The binder, a nanobody, covers a surface of strands and loops on an iron chaperone from Terrimonas ferruginea, reaching from the target's N-terminus to a helix near its C-terminus.

Target sequence: MAFTSIDAYIASCAAEHKEGLEQMRQIIRKAAPGAEEVISYAMPTFRLNDRNLIHFAANKNHIGLYPGPGVIEEFAAETTAYNGSKGSIHFPYDKALPKTLITRMVKAGIRRNEERAAKRAKK

Starting nanobody: EVQLVESGGGLVQAGGSLRLSCAASGFTFSMNTMYWYRQAPGKEREWVAAIRLDDYTLYADSVKGRFTISRDNSKNTVYLQMNSLKPEDTAVYYCNVEVGDEDDIRYDYWGQGTQVTVSS

A model of the two together, with the target as the first chain:
Amino acid sequence: MAFTSIDAYIASCAAEHKEGLEQMRQIIRKAAPGAEEVISYAMPTFRLNDRNLIHFAANKNHIGLYPGPGVIEEFAAETTAYNGSKGSIHFPYDKALPKTLITRMVKAGIRRNEERAAKRAKK
Amino acid sequence: EVQLVESGGGLVQAGGSLRLSCAASGFTFSMNTMYWYRQAPGKEREWVAAIRLDDYTLYADSVKGRFTISRDNSKNTVYLQMNSLKPEDTAVYYCNVEVGDEDDIRYDYWGQGTQVTVSS
């Protein structure tokens, strides 16, 4: 595995990007206190109920947040101010992270994660 | 049904170049991170390079500036261009993919590997 932890991932990033990456990590950690930190798809990842919950990663000019297609769709109207690519929402390094919006997306992801876990247990 | 088949290994003199290929099938190639690993005799398997679905590339420090990972989604193939080869690059090189199912549970798949031998 390229990185063994989110700590190692952030340590490998450019110095000027580390603060924003750590802030993103802390927002997600606070919103999902039961989630496990791992590396998946070569990205910092939070996992809940043995499933990937949300990813984030450094890019050249932004932090990418990958909350899952259902969450992207649910928050489409509220994220129009941000650029995005397939499955991601882009947060520029030189702008403050929208803590409340990110928290709401993480909590929506938790709800969807718990629904999928409940369906698996029933079948 | 996931299959990864590496090719392009061989014997090369130090300072030379090789290009490895990995043909992939059984999953949505363009939506997954593809990895190269290597394992030298008597050593643990180590990560070499990765290319994310957004084509962002990552490299181990030992190969930065010498190796280039790339992919061709139309051919479901990932490549490793290896330049300025050193004897310490001698290893079996493995292609690897992490695939998630519809419930976001992930599985790792590995190819059989291709031998690269760099003579001094």

All structures here are computed, as is every verdict on whether binding rises, falls or holds; nothing is measured. Residues are numbered sequentially along each chain, not by an antibody scheme, and belong to the binder unless marked as the target's. Each design is made from, and compared with, the best so far, called the parent.

## Design 1: Position 98

Glu98 in CDR3 hydrogen-bonds to target Ser40 and the backbone of target Tyr41. Is leucine in place of Glu98 predicted to make this nanobody a better binder?

Result: No, a far worse one is predicted, with no reliable pose. Leucine's side chain cannot hydrogen-bond, so the substitution probably removes a polar anchor.

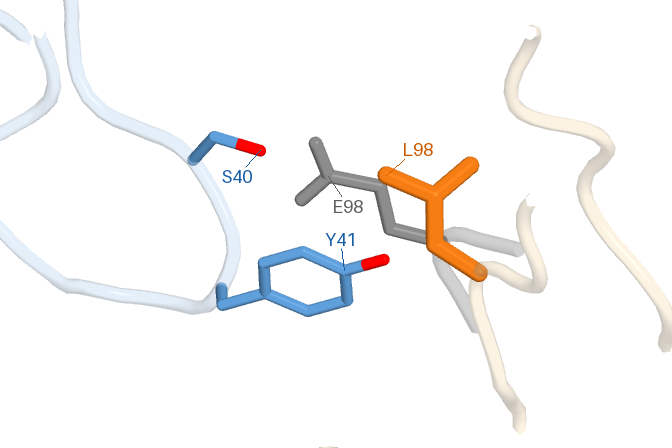
Leucine (new, orange) in place of Glu98 (old, gray), with target Ser40 and Tyr41 (blue). In every panel, a dashed line is a polar contact in that particular model; the discussion ignores those that don't recur across predictions.

## Design 2: Position 33

Thr33 in CDR1 rests against target Tyr41 and hydrogen-bonds to its backbone. Would weaker binding be expected with tyrosine in place of Thr33?

Result: Yes, much weaker binding is predicted, and the binder cannot be placed with confidence. The ring may be too long to reproduce threonine's close backbone contact.

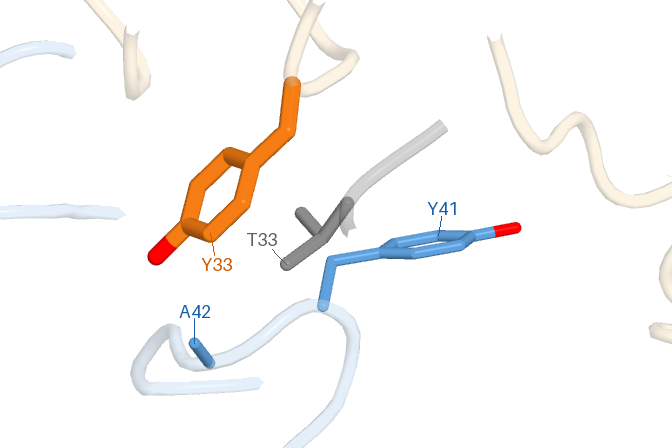
Tyrosine in place of Thr33, beside target Tyr41 and Ala42.

## Design 3: Positions 32 and 99

Asn32 in CDR1 and Val99 in CDR3 only graze target Tyr41. Are leucine in place of Asn32 and phenylalanine in place of Val99 a predicted gain-of-affinity pair?

Result: Yes, predicted affinity improves, and both carry forward. Leu32 makes no lasting contact, and Phe99 still only grazes target Tyr41. Met31 now leans on that tyrosine, while Glu98 loses its bond to target Ser40. The benefit may be indirect, and neither substitution can be credited alone.

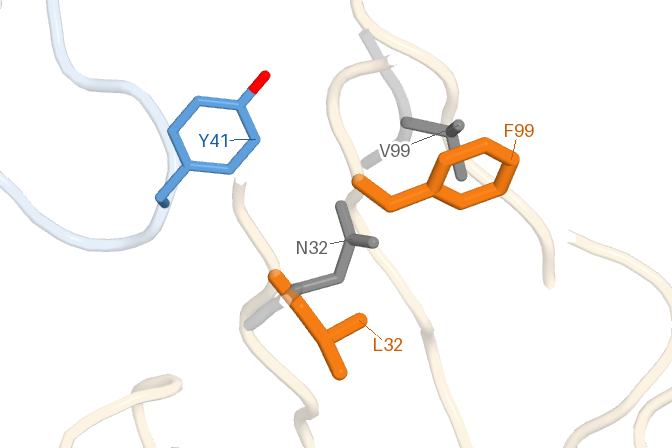
Leucine in place of Asn32 and phenylalanine in place of Val99, near target Tyr41.

## Design 4: Position 32

Leu32 has no consistent partner on the target. Is tyrosine in place of Leu32 expected to make the nanobody bind better?

Result: No, modelled binding is far worse, with no dependable pose. The contacts do not explain this; perhaps the ring distorts CDR1.

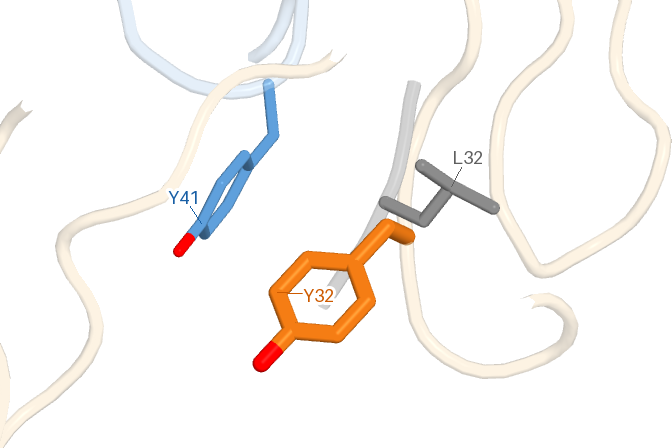
Tyrosine in place of Leu32, near target Tyr41.

## Design 5: Positions 58, 99 and 105

Leu58 in CDR2 touches target Phe3; in CDR3, Phe99 and Ile105 skim target Tyr41 and Arg51, respectively. Are tyrosine in place of Leu58, valine in place of Phe99 and aspartate in place of Ile105 expected to make a better binder?

Result: Yes, they are predicted to, and this becomes the parent. Tyr58 nestles against target Phe3, Tyr9 and Ala42 and hydrogen-bonds to that tyrosine. Asp105 forms a salt bridge with target Arg51, as Asp103 does with target Arg120, while the restored Val99 stays peripheral. Broader aromatic packing and charge pairing probably help, though their shares cannot be separated.

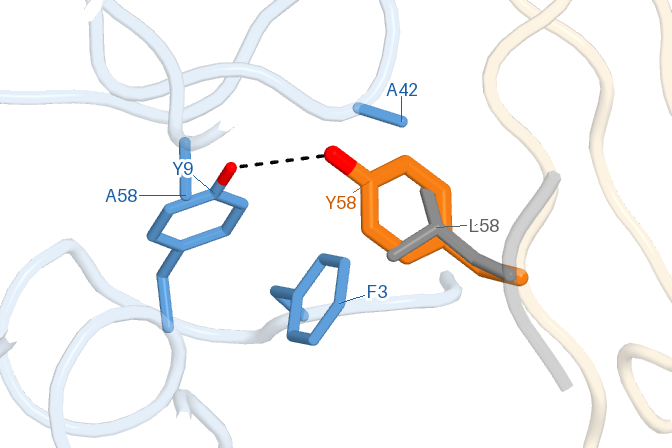
Tyrosine in place of Leu58, among target Phe3, Tyr9, Ala42 and Ala58.

## Design 6: Position 54

Asp54 in CDR2 hydrogen-bonds to target Tyr66. Would the design with alanine in place of Asp54 be expected to bind less well than the parent?

Result: Yes, far weaker binding is predicted, and no convincing pose emerges. A methyl group cannot accept a hydrogen bond, which likely explains the loss.

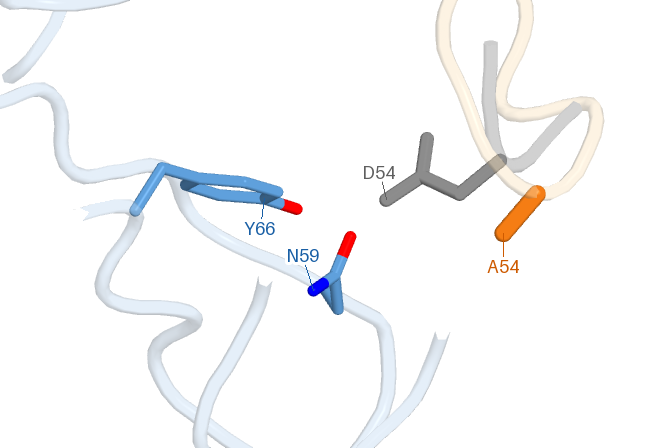
Alanine in place of Asp54, overlaid on the parent's pose near target Asn59 and Tyr66.

## Design 7: Position 54

The parent retains Asp54 and its bond to target Tyr66. Is glutamate in place of Asp54 a predicted gain-of-affinity substitution?

Result: No, computed affinity is about unchanged, so aspartate stays. Glu54 keeps the bond and adds one to target Ser85. The carboxylate seems to matter more than its reach.

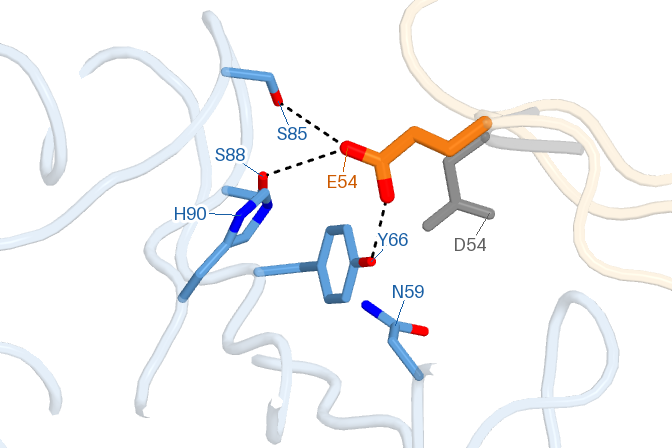
Glutamate in place of Asp54, with target Asn59, Tyr66 and Ser85.

## Design 8: Positions 52 and 104

Arg52 in CDR2 lies against target Met43 and hydrogen-bonds to target Asn59 and the backbone of target Ala58. Asp104 in CDR3 touches target Asn52 and pairs with target Arg116. Do tryptophan in place of Arg52 and tyrosine in place of Asp104 improve modelled binding?

Result: No, predicted binding falls sharply, leaving the pose uncertain. The aromatics probably cannot replace arginine's hydrogen bonds or aspartate's charge, but either substitution could be responsible.

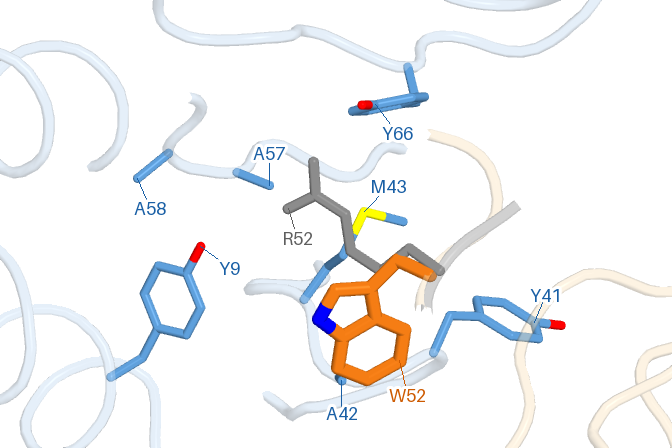
Tryptophan in place of Arg52, overlaid on the parent's pose near target Met43, Ala58 and Tyr66.

## Design 9: Position 33

Thr33 still holds target Tyr41 through packing and a backbone hydrogen bond. Is serine in place of Thr33 expected to make a better binder?

Result: No, a much worse one is predicted. Ser33 keeps both contacts and Glu98 regains its bond to target Ser40, but Met31 and Arg106 lose their packing against target Tyr41, as does Asp104 against target Asn52. Threonine's methyl group may help organize the surrounding interface.

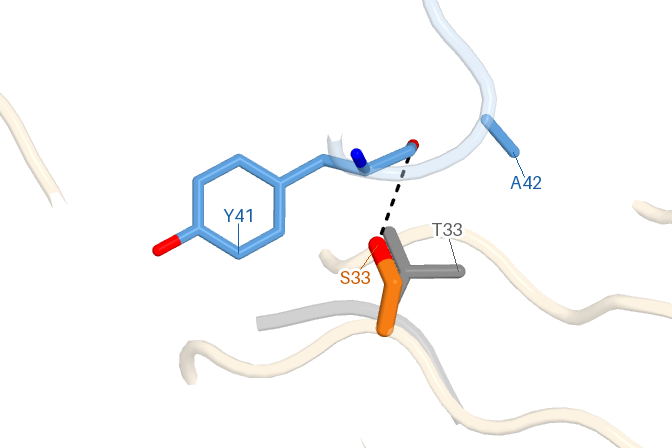
Serine in place of Thr33, beside target Tyr41 and Ala42.

## Design 10: Positions 54 and 103

Asp54 bonds to target Tyr66, and Asp103 in CDR3 forms salt bridges with target Arg51, Arg116 and Arg120. Would weaker binding be expected with alanine in place of Asp54 and serine in place of Asp103?

Result: Yes, far weaker binding is predicted, without a trustworthy pose. Ala54 alone already causes a large predicted loss, so the effect of Ser103 is unknown.

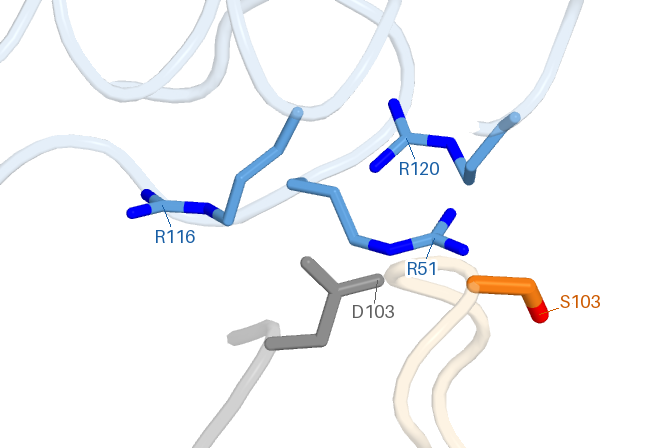
Serine in place of Asp103, overlaid on the parent's pose near target Arg51, Arg116 and Arg120.

## Design 11: Positions 35 and 99

Tyr35 in CDR1 hydrogen-bonds to the backbone of target Ala42, while Val99 brushes target Tyr41. Are leucine in place of Tyr35 and phenylalanine in place of Val99 expected to be gain-of-affinity substitutions?

Result: No, they greatly reduce predicted affinity, and no pose is convincing. Since an earlier parent accommodates Phe99, losing tyrosine's reach and hydroxyl is the likelier cause.

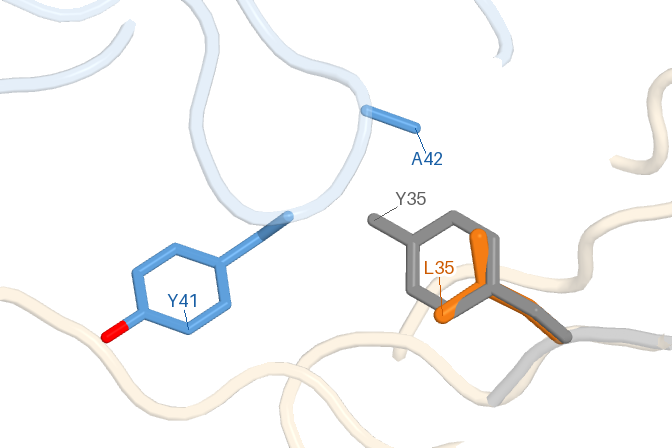
Leucine in place of Tyr35, overlaid on the parent's pose beside target Tyr41 and Ala42.

## Design 12: Positions 33 and 35

Thr33 and Tyr35 bond to the target's backbone at Tyr41 and Ala42. Are asparagine in place of Thr33 and threonine in place of Tyr35 predicted to make the nanobody bind better?

Result: No, it is modelled to bind far worse. The binder shifts, with Asn33 scarcely reaching target Met43 and Thr35 only skimming target Tyr41. Polarity alone seems insufficient without suitable length and shape.

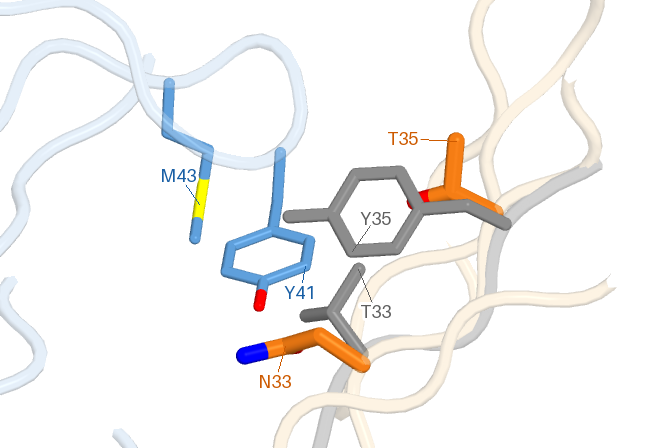
Asparagine in place of Thr33 and threonine in place of Tyr35, near target Tyr41 and Met43, with the parent overlaid on the variant's pose.

## Design 13: Position 106

Arg106 in CDR3 rests on target Tyr41, close to target Arg47. Is serine in place of Arg106 expected to make a better binder?

Result: Yes, it is predicted to, and Ser106 carries forward. It keeps the contact with target Tyr41 and probably relieves repulsion between the arginines. Glu98 bonds to target Ser40 again, and the Glu102 backbone bonds to target His55. Asp103 meets target Gly68 but gives up its salt bridges to target Arg51 and Arg120.

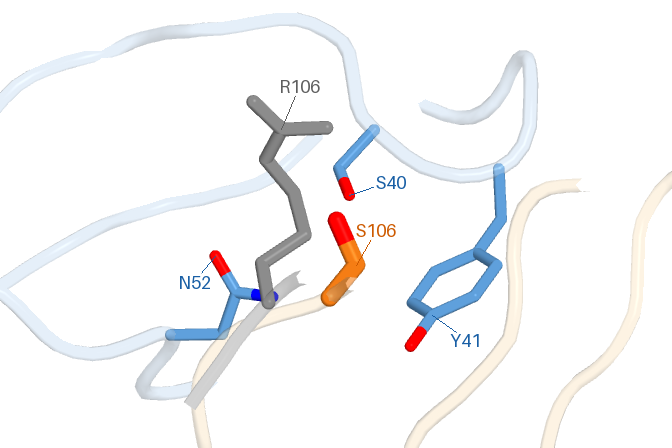
Serine in place of Arg106, with target Ser40, Tyr41 and Asn52.

## Design 14: Positions 54 and 103

In this parent, Asp54 hydrogen-bonds to target Asn59, and Asp103 touches target Gly68 and pairs with target Arg116. Would the design with serine in place of both Asp54 and Asp103 be expected to bind less well than the parent?

Result: Yes, much weaker binding is predicted, and the pose is unresolved. Short, neutral serine is probably a poor stand-in for a carboxylate at one or both sites.

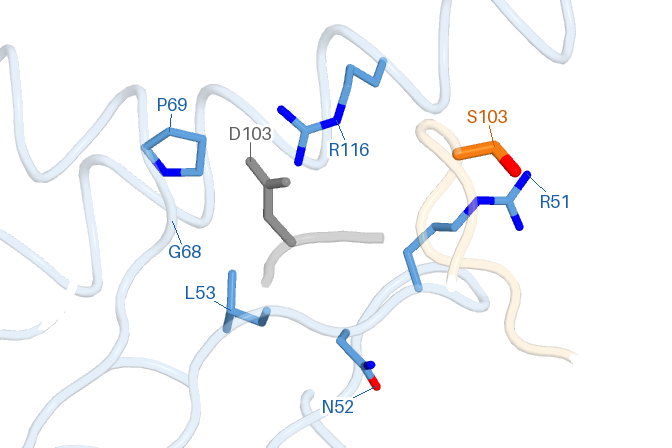
Serine in place of Asp103, overlaid on the parent's pose near target Arg51, Gly68 and Arg116.

## Design 15: Positions 32, 35 and 106

Leu32 grazes target Tyr41, Ser106 sits against it, and Tyr35 bonds to the backbone of target Ala42. Do alanine in place of Leu32, lysine in place of Tyr35 and threonine in place of Ser106 bring a predicted gain of affinity?

Result: No, computed affinity drops steeply. Thr106 keeps the contact with target Tyr41, but Ala32 and Lys35 find no stable partner, and Met31 leaves target Tyr41 and Tyr66. Losing Tyr35 is a plausible cause, though it is not isolated.

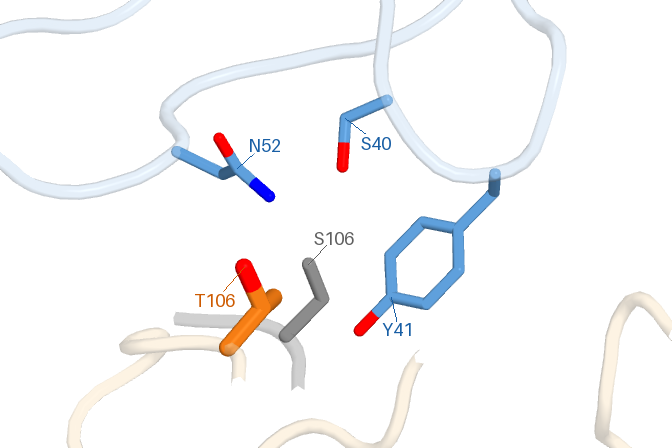
Threonine in place of Ser106, with target Ser40, Tyr41 and Asn52.

## Design 16: Position 58

Tyr58 fits against target Phe3, Tyr9 and Ala42, with a hydrogen bond to target Tyr9. Does serine in place of Tyr58 improve modelled binding?

Result: No, predicted binding is far worse, with no reliable placement. Serine keeps a hydroxyl but presumably lacks the reach and surface to cover this aromatic patch.

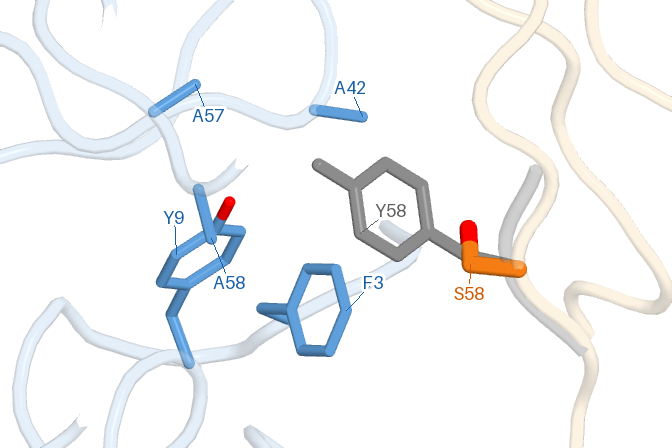
Serine in place of Tyr58, overlaid on the parent's pose near target Phe3, Tyr9 and Ala42.

## Design 17: Positions 33, 35 and 54

Thr33, Tyr35 and Asp54 hydrogen-bond to target Tyr41, Ala42 and Asn59, respectively. Are methionine in place of Thr33, valine in place of Tyr35 and lysine in place of Asp54 expected to make a better binder?

Result: No, a worse one is predicted. In a shifted pose, Met33 lies among target Tyr41, Met43, His55 and Tyr66, Val35 meets target Tyr41, and Lys54 has no lasting contact. The new packing may partly offset the lost hydrogen bonds.

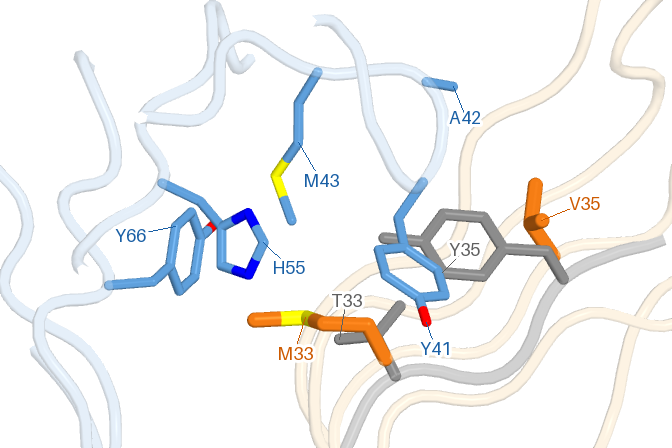
Methionine in place of Thr33 and valine in place of Tyr35, near target Tyr41, Met43, His55 and Tyr66, with the parent overlaid on the variant's pose.

## Design 18: Positions 58, 101 and 106

Tyr58 covers target Phe3, Tyr9 and Ala42; in CDR3, Asp101 brushes target Tyr41 and Ser106 rests on it. Would weaker binding be expected with asparagine in place of Tyr58, threonine in place of Asp101 and valine in place of Ser106?

Result: Yes, far weaker binding is predicted, with no credible pose. As in Design 16, losing the ring may suffice, although the other substitutions could contribute.

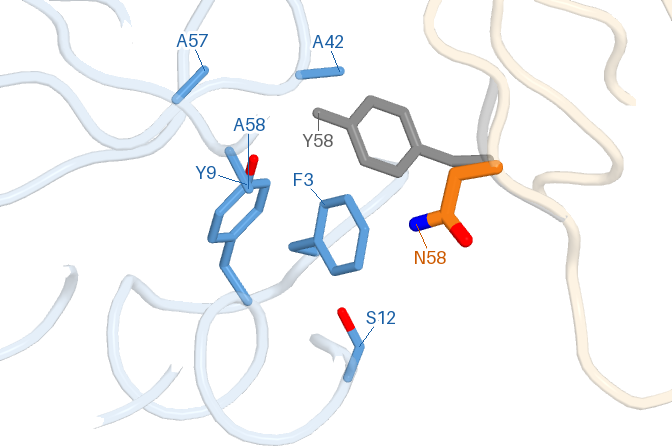
Asparagine in place of Tyr58, overlaid on the parent's pose near target Phe3, Tyr9 and Ala42.

## What this target wants

Design 13 is the best overall, with a confidently modelled interface and far better predicted binding than the starting nanobody. It carries leucine in place of Asn32, tyrosine in place of Leu58, aspartate in place of Ile105 and serine in place of Arg106.

Final sequence: EVQLVESGGGLVQAGGSLRLSCAASGFTFSMLTMYWYRQAPGKEREWVAAIRLDDYTYYADSVKGRFTISRDNSKNTVYLQMNSLKPEDTAVYYCNVEVGDEDDDSYDYWGQGTQVTVSS

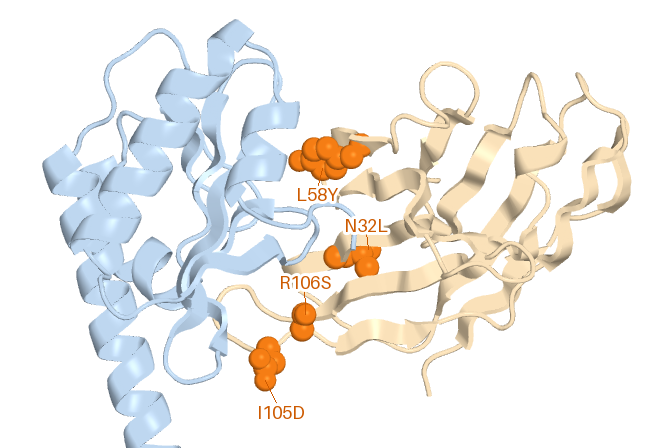
The final complex, with the target pale blue, the binder pale orange and side chains that differ from the start as orange spheres.

The predictions favor precise hydrogen bonding to the target's Ser40 to Ala42 stretch, supplied by Thr33, Tyr35 and Glu98. In CDR2, they favor tyrosine at 58 against target Phe3 and Tyr9, a carboxylate at 54 and, less certainly, arginine at 52. They also favor an acidic CDR3, with Asp103, Asp104 and Asp105 facing the target's Arg47, Arg51 and Arg116, although none of these aspartates is tested alone. Small, neutral serine suits position 106.

The same predictions argue against positive charge near target Arg47, tyrosine at 32 or 33, short polar side chains at 58, and trading hydrogen-bonding anchors for hydrophobic groups. Even serine in place of Thr33, which keeps its own contacts, is expected to cost much of the binding.